Side-chain swaps in a minibinder against a PrcB C-terminal domain-containing protein

The target was the PrcB C-terminal domain-containing protein of Sediminicola luteus.

Target sequence: MTACPSQKTVLNMQNDSTRPQLLTKLVCDQYGGPSDAQILIIEEESALKTFFTGVNKMRKPGIGIPNVDFSKEMIVVQCNGEKNGPAQVSLEVDEMNADEIILVQKERKTEAMGVTVMTQSFCVYKMPKTKRQIRFEKLP

Starting binder sequence: NSPEERAQRRVQRRVRRYATYIFIYLRKNGVKPGVLESPEFKELFEEFEKLSKHLKNKKYREKLLKSFRKMYEVETDPKVKEVIEKLIKILEQ

In silico complex, binder last:
Amino acid sequence: MTACPSQKTVLNMQNDSTRPQLLTKLVCDQYGGPSDAQILIIEEESALKTFFTGVNKMRKPGIGIPNVDFSKEMIVVQCNGEKNGPAQVSLEVDEMNADEIILVQKERKTEAMGVTVMTQSFCVYKMPKTKRQIRFEKLP
Amino acid sequence: NSPEERAQRRVQRRVRRYATYIFIYLRKNGVKPGVLESPEFKELFEEFEKLSKHLKNKKYREKLLKSFRKMYEVETDPKVKEVIEKLIKILEQ
Repeated sequence: MTACPSQKTVLNMQNDSTRPQLLTKLVCDQYGGPSDAQILIIEEESALKTFFTGVNKMRKPGIGIPNVDFSKEMIVVQCNGEKNGPAQVSLEVDEMNADEIILVQKERKTEAMGVTVMTQSFCVYKMPKTKRQIRFEKLP
Repeated sequence: NSPEERAQRRVQRRVRRYATYIFIYLRKNGVKPGVLESPEFKELFEEFEKLSKHLKNKKYREKLLKSFRKMYEVETDPKVKEVIEKLIKILEQ
């Protein structure tokens, strides 16, 4: 078994893995999300339950609703909409300034041309509650 | 898009990103005794300072300064204000 030098280099560059993260990924799935791409901001439990009612409509068993303390936390849902093939998308903080937190979507293109699977994926993140406005941008 | 312009846009993004890492770190770890002395915080601050030296675009530098000065004005925690002030001083150099 041969150790690859690139693994050694990757370990030395893992300083990025220690970077502070504002968003905590709670659950993602390839199916059950809304058909339209959108970002949902959820600041109360009733809205969170409503979202999962939709996700779980045709699903048995349903995906468990995460426990969230909305006095201290809030939810951001990245809904990717109807897509051909699995979604390879992540949501990250690009900027935090006095008025806003700017979130950016990073997308990795799929290479699977021979298989057509329709998805309606979503990812549920939590973050600390904020008075800042949440703004979403796509990176090129 | 010249190579120089692309390189500057990368520097601009990284300066903004490291400032953001600093602000996230403070939100998650609080401003308790010793948090600002941690190796993790010092590394973030040093990277911001290093990257700021390569920031050539004067309009972007002023945009960041304006943003940080506004953040300083609305911040109520004196230790967070101190960190913001240090970031401002680095950008003014």

Nothing here was measured, and every structure and effect on binding is a computed prediction.

Round 1. The starting binder served as the template, the best design so far, on which each swap was made. Once the swap of methionine 71 to threonine was in its sequence, predicted affinity was far lower. Met71, on the binder's fourth helix, had rested against Asn97 and Ala98 in a target loop, and the variant could not be placed reliably on the target. Threonine is short, polar and branched at its beta carbon, so it may have suited this helical position poorly. The swap was dropped.

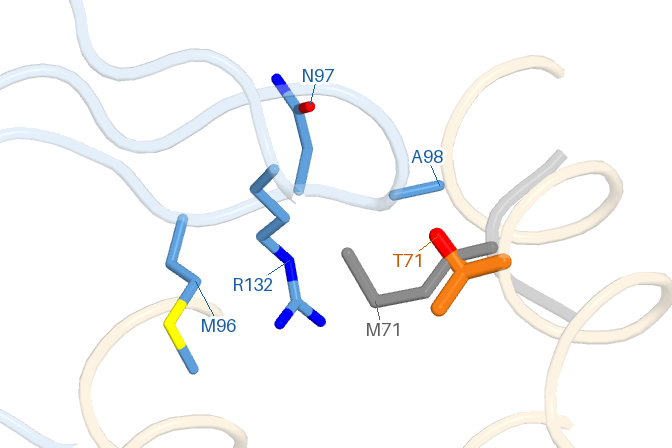
Methionine 71 to threonine beside target Met96, Asn97, Ala98 and Arg132, with the old side chain in gray, the new one in orange and target residues in blue. The close-ups each come from a single predicted structure, whose polar contacts are dashed; the discussion ignores those that don't recur across predictions.

Round 2. With isoleucine 24 changed to valine, the binder was expected to bind less avidly. Ile24, on the first helix, had nestled among the target's Pro20, Gln21, Leu22 and Val93, whereas the variant's position was uncertain. Valine is one carbon smaller and probably left this largely nonpolar site underfilled. The template kept isoleucine.

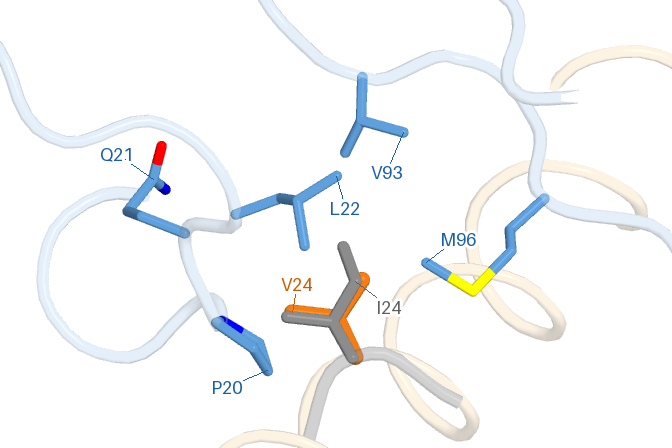
Isoleucine 24 to valine, with target Pro20, Gln21, Leu22, Val93 and Met96.

Round 3. Swapping tyrosine 25 to histidine and glutamate 43 to aspartate was likely, relative to the template, to be highly detrimental to binding. Tyr25 had lain against the target's Pro20, and Glu43, on the third helix, had formed a salt bridge with the target's Arg19. No dependable model of the complex emerged. Histidine offers proline a more polar surface, and aspartate has less reach than glutamate, so either could have been responsible. Neither was kept.

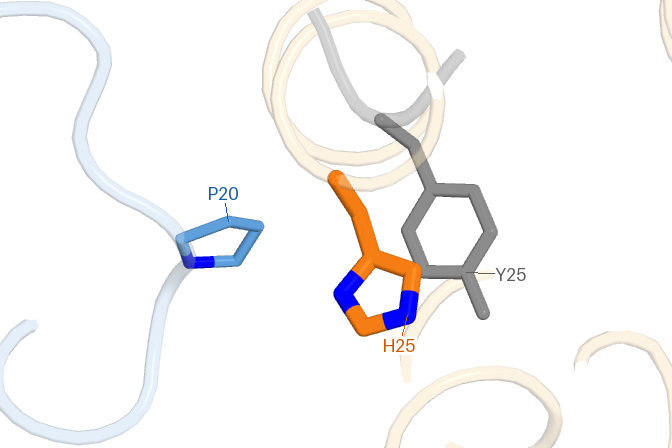
Tyrosine 25 to histidine, with target Pro20.

Round 4. Once phenylalanine 23 had been changed to leucine, computed affinity was lower. Phe23, on the first helix, had only grazed the target's Met96, yet without it the binding mode became unclear. So light a contact did not explain the loss, although the ring may have helped support the binder's own structure. Phenylalanine stayed.

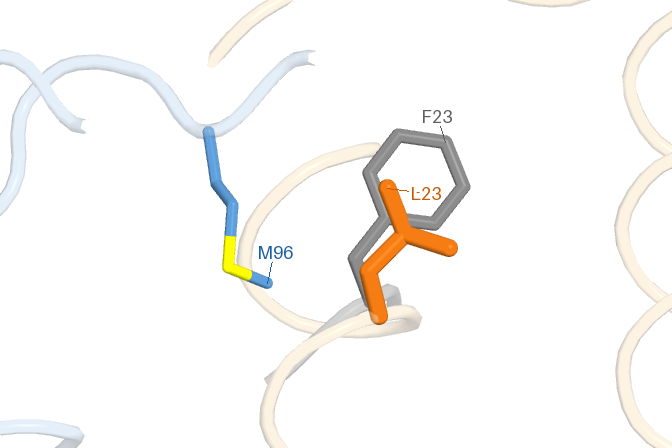
Phenylalanine 23 to leucine, with target Met96.

Round 5. With arginine 17 changed to lysine, the binder was predicted to bind much as before. Arg17, on the first helix, had sat near the target's Lys106, a charge of the same sign, while the new lysine merely brushed the target's Val93. The swap preserved the positive charge and apparently neither made nor broke anything important. It was not adopted.

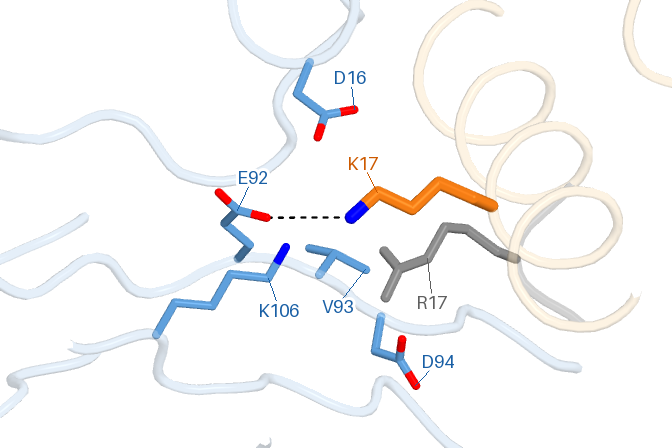
Arginine 17 to lysine, with target Asp16, Glu92, Val93, Asp94 and Lys106.

Round 6. The pairing of arginine 17 to methionine with isoleucine 24 to valine was predicted to be very damaging to binding. Methionine removed the like charge near the target's Lys106, but valine again reduced the side chain facing the target's Pro20 and Leu22, and the complex was poorly defined. The drop exceeded that for valine alone, which suggested that an uncharged residue at 17 added a cost of its own. Both swaps were discarded.

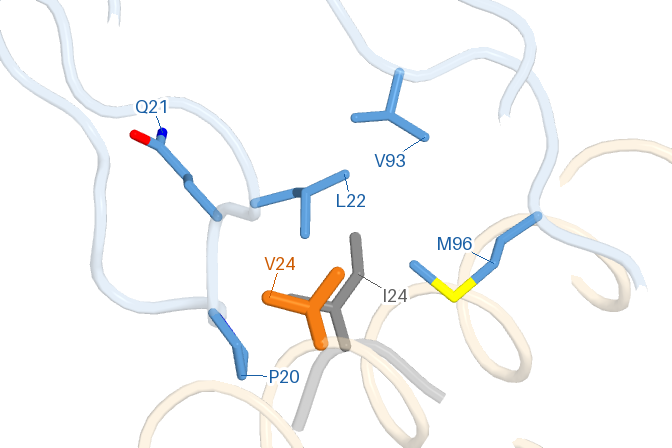
Isoleucine 24 to valine, with target Pro20, Gln21, Leu22, Val93 and Met96.

Round 7. Once arginine 17 to glutamate and lysine 28 to arginine were both in place, modelled affinity fell sharply. Lys28, on the first helix, had lain along the target's Gln21 and hydrogen-bonded to its backbone. Glutamate at 17 could in principle have attracted the target's Lys106, but the variant had no trustworthy placement. The charge reversal or the broader tip of arginine at 28 might have been the cause, and the template took neither.

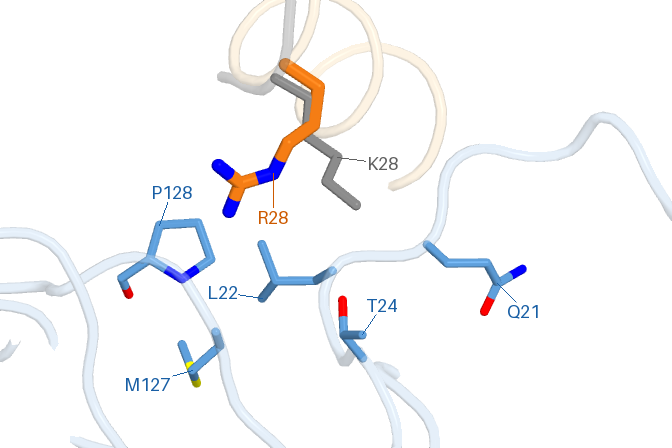
Lysine 28 to arginine, with the variant laid onto the template's pose beside target Gln21, Leu22, Thr24, Met127 and Pro128.

Round 8. With tyrosine 21 to tryptophan and methionine 71 to tryptophan, the binder was expected to hold the target about as well as before. Trp21, on the first helix, covered the target's Arg19 and Pro20 as tyrosine had, while Trp71 made no lasting contact. The binder shifted, bringing its Thr20 against the target's Met96 and its Phe23 against Met96 and Asn97. These gains may have offset the lost Met71 packing, which was evidently not indispensable. The template was unchanged.

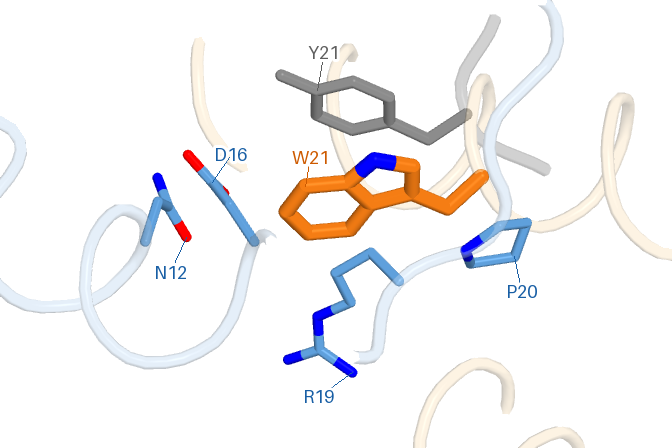
Tyrosine 21 to tryptophan, with target Asn12, Asp16, Arg19 and Pro20.

Round 9. Changing phenylalanine 23 to tryptophan and isoleucine 24 to leucine was likely to be detrimental to binding. The variant's seat on the target was in doubt. Tryptophan added bulk near the target's Met96, and leucine, though equal to isoleucine in size, presented a different shape to the site around the target's Leu22. Retaining hydrophobic character was apparently insufficient at one or both positions, and the pair was set aside.

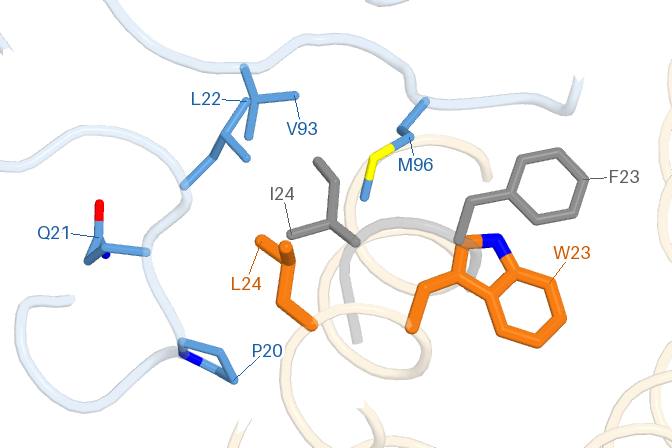
Isoleucine 24 to leucine and phenylalanine 23 to tryptophan, with target Pro20, Gln21, Leu22, Val93 and Met96.

Round 10. Once tyrosine 21 to methionine and tyrosine 25 to aspartate had been introduced, predicted affinity was much lower. Both rings, a helical turn apart, had pressed on the target's Pro20, and Tyr21 had also met its Arg19. Without them no convincing complex was found. A flexible chain and a small charged group probably made a poor cover for proline, though their separate effects were unknown. Both tyrosines remained.

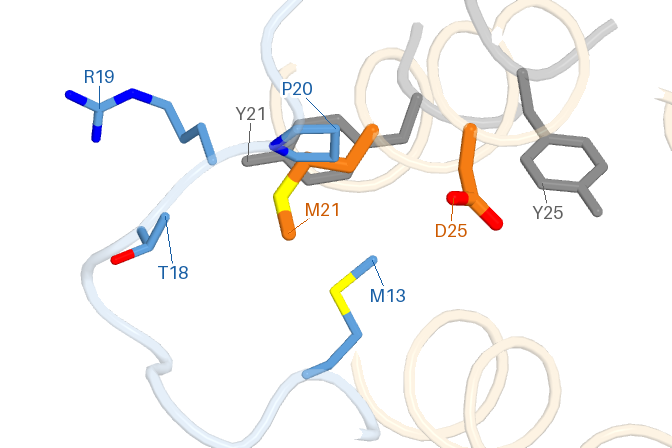
Tyrosine 21 to methionine and tyrosine 25 to aspartate, with target Met13, Thr18, Arg19 and Pro20.

Round 11. With threonine 20 to tyrosine and serine 67 to glutamate, the binder was expected to bind far less avidly. The binder's Thr20 had fitted against a target strand, touching Glu95 and hydrogen-bonding to the backbone of Met96. Ser67, on the fourth helix, had just reached the target's Asn97. The variant could not be positioned with any certainty. Tyrosine may have been too large for so close an approach, or glutamate may have been repelled by the target's nearby acidic residues. Neither went forward.

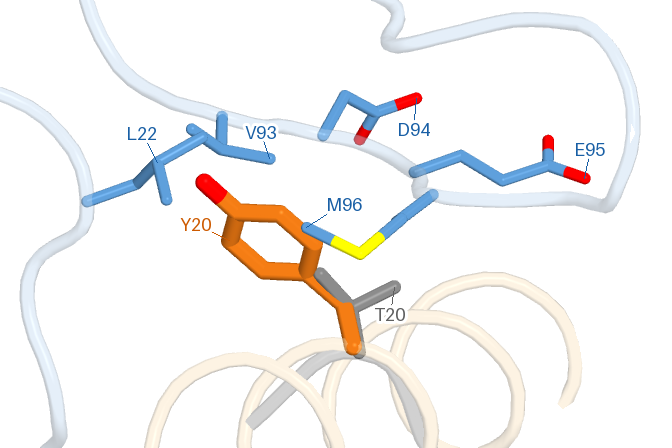
Threonine 20 to tyrosine, with the variant laid onto the template's pose beside target Leu22, Val93, Asp94, Glu95 and Met96.

Round 12. The swap of isoleucine 24 to tyrosine was predicted to be severely detrimental to binding. Isoleucine's fit between the target's Pro20, Gln21, Leu22 and Val93 gave way to an unreliable model. A long ring with a polar tip probably overfilled the space. Taken with the valine result, this suggested a site with little tolerance for a change of size in either direction. Ile24 was retained.

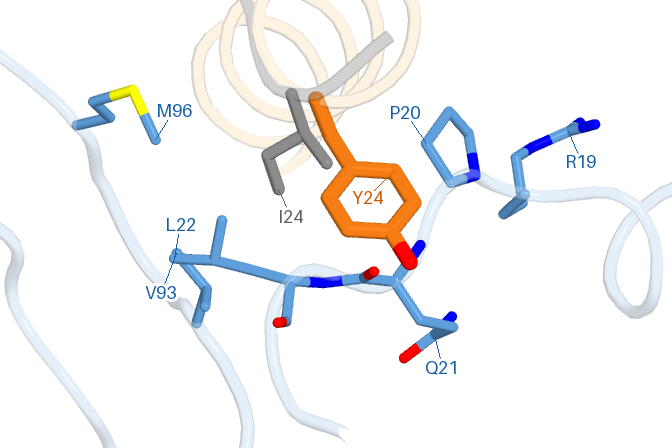
Isoleucine 24 to tyrosine, with the variant laid onto the template's pose beside target Arg19, Pro20, Gln21, Leu22, Val93 and Met96.

Round 13. Once lysine 28 had been changed to histidine, computed affinity was far lower. Lysine had both packed against the target's Gln21 and bonded to its backbone, and no clear binding mode survived the swap. Histidine is shorter, stiffer and mostly uncharged, so it probably could not do both jobs. The template kept lysine.

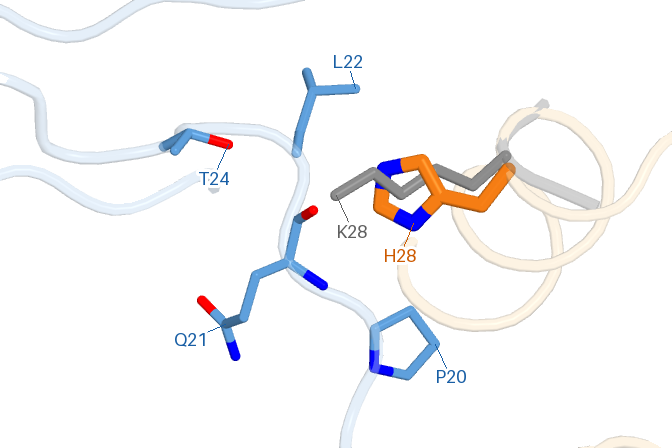
Lysine 28 to histidine, with the variant laid onto the template's pose beside target Pro20, Gln21, Leu22 and Thr24.

Round 14. With phenylalanine 23 to isoleucine and lysine 70 to tyrosine, the binder was predicted to bind much more weakly. Lys70, on the fourth helix, had leaned on the target's Ala98 and formed a salt bridge with Asp99, which tyrosine could not replace. The variant's placement was unresolved. The missing charge was a plausible cause, but so was the missing ring at 23, given the earlier result with leucine. The pair was dropped.

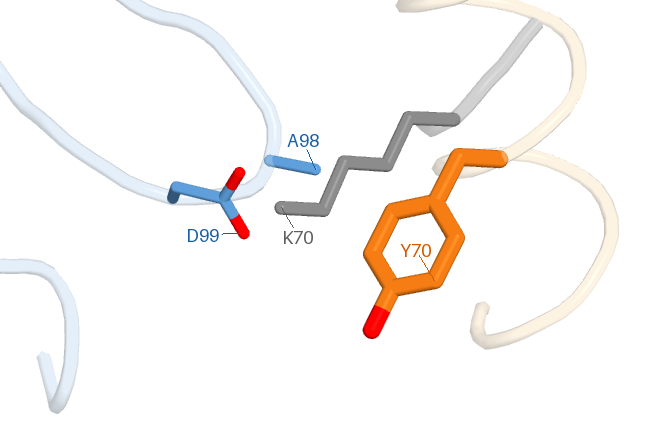
Lysine 70 to tyrosine, with target Ala98 and Asp99.

Round 15. Swapping tyrosine 18 to isoleucine and tyrosine 25 to alanine was likely to be strongly detrimental to binding. Tyr18, on the first helix, had packed against the target's Arg19 and hydrogen-bonded to it, and Tyr25 had covered the target's Pro20. The model of the variant complex was not dependable. Isoleucine cannot make that hydrogen bond and alanine offers little surface, so the hold on this loop may have suffered at either point. Neither swap was kept.

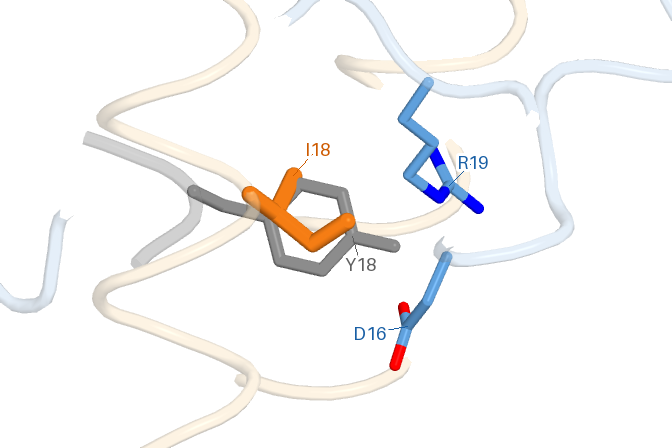
Tyrosine 18 to isoleucine, with target Asp16 and Arg19.

Round 16. Once tyrosine 21 had been changed to phenylalanine, predicted affinity was higher. The ring still lay on the target's Arg19 and Pro20, and elsewhere the binder's Arg17 gained a salt bridge with the target's Glu92. The hydroxyl had made no evident hydrogen bond to the target, so removing it may have preserved the packing while avoiding the cost of burying a polar group. This variant became the template.

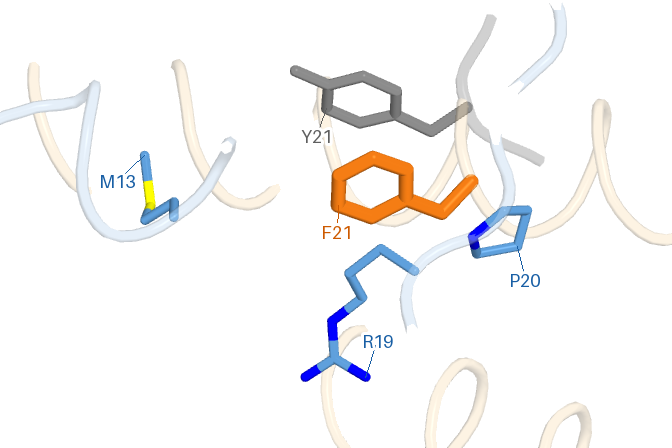
Tyrosine 21 to phenylalanine, with target Met13, Arg19 and Pro20.

Round 17. With arginine 27 to glutamine and methionine 71 to leucine, the binder was expected to bind more avidly. Arg27, on the first helix, had hydrogen-bonded to the backbone of the target's Lys129 but had sat near the positive charge of its Arg132. Gln27 kept the backbone bond, added a hydrogen bond to Arg132 and packed against the target's Met96 and Pro128. Leu71 only skimmed the target's Ala98. The binder shifted, setting its Thr20 against Met96 and its Phe23 against Met96 and Asn97, while its Arg13 and Arg17 lost their salt bridges to the target's Asp94 and Glu92, respectively. Trading repulsion for a hydrogen bond was a plausible source of the gain, but neither swap was tested alone. Both entered the template.

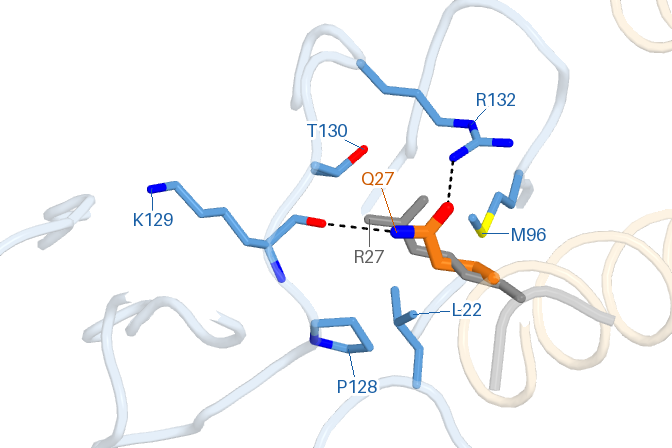
Arginine 27 to glutamine, with target Leu22, Met96, Pro128, Lys129, Thr130 and Arg132.

Round 18. The swap of tyrosine 25 to isoleucine was likely, relative to the new template, to be roughly neutral for binding. Isoleucine took over the packing on the target's Pro20. As the binder shifted, its Leu44 reached the target's Met13, but its Tyr18 left the target's Arg19 and its Ile24 left Met96. A substantial nonpolar side chain thus seemed sufficient at 25, even without a ring. The template kept tyrosine.

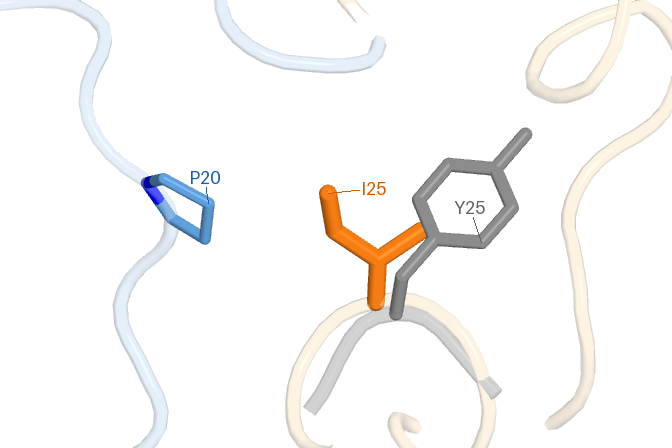
Tyrosine 25 to isoleucine, with target Pro20.

Round 19. Once glutamate 40 had been changed to lysine, modelled affinity was higher. Glu40, on the third helix, had lightly touched the target's Thr18, Arg19 and Pro20, and lysine brushed only Thr18. The binder's Tyr18 lost its packing and hydrogen bond with Arg19, and its Glu43 lost the salt bridge to the same residue. These contacts did not account for the improvement. The swap was carried forward.

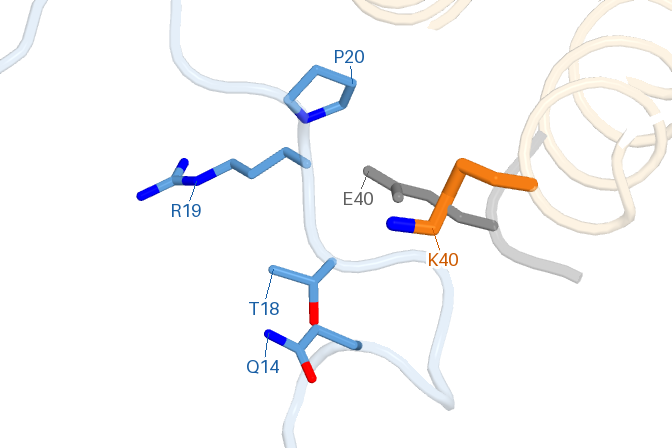
Glutamate 40 to lysine, with target Gln14, Thr18, Arg19 and Pro20.

The best design overall combined tyrosine 21 to phenylalanine, arginine 27 to glutamine, glutamate 40 to lysine and methionine 71 to leucine. It was predicted to bind far better than the starting binder, and its interface was modelled with confidence.

Final binder sequence: NSPEERAQRRVQRRVRRYATFIFIYLQKNGVKPGVLESPKFKELFEEFEKLSKHLKNKKYREKLLKSFRKLYEVETDPKVKEVIEKLIKILEQ

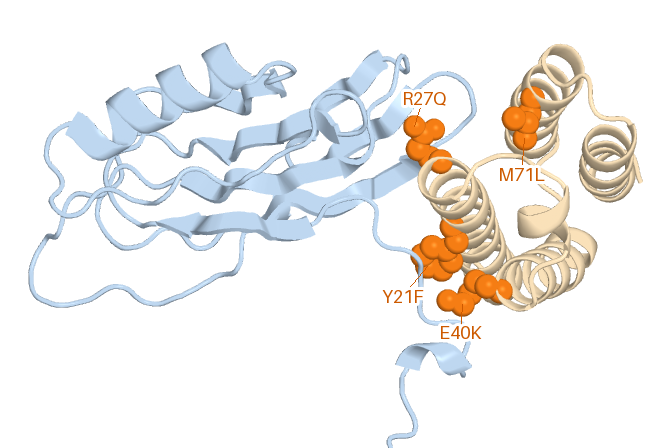
The whole final complex, with the target in pale blue, the binder in pale orange and the side chains that differ from the start as orange spheres.

The predictions favored a binder whose first helix laid nonpolar side chains across the target's Arg19 to Leu22 loop and Met96. They preferred isoleucine at 24, phenylalanine at 23 and an aromatic ring at 21, with phenylalanine ahead of tyrosine. Either tyrosine or isoleucine served at 25, covering the target's Pro20 alongside the binder's Leu44.

Around this core, the favored design bonded to the target's backbone through a small Thr20 at Met96, a long Lys28 at Gln21, Ser67 at Ala98 and a neutral Gln27 at Lys129, the last also reaching Arg132. The binder's positive Arg16, Lys63 and Lys70 met the target's Asp94, Glu95 and Asp99, respectively. Of these positions, only 28 was tested by a single swap. Lysine was preferred to glutamate at 40 for unclear reasons.

The predictions argued against valine or tyrosine at 24, leucine at 23, histidine at 28 and threonine at 71. Less firmly, because the evidence came from paired swaps, they discouraged bulk at 20, small or polar residues at 25, loss of positive charge at 17 or 70, and a positive charge facing the target's Arg132.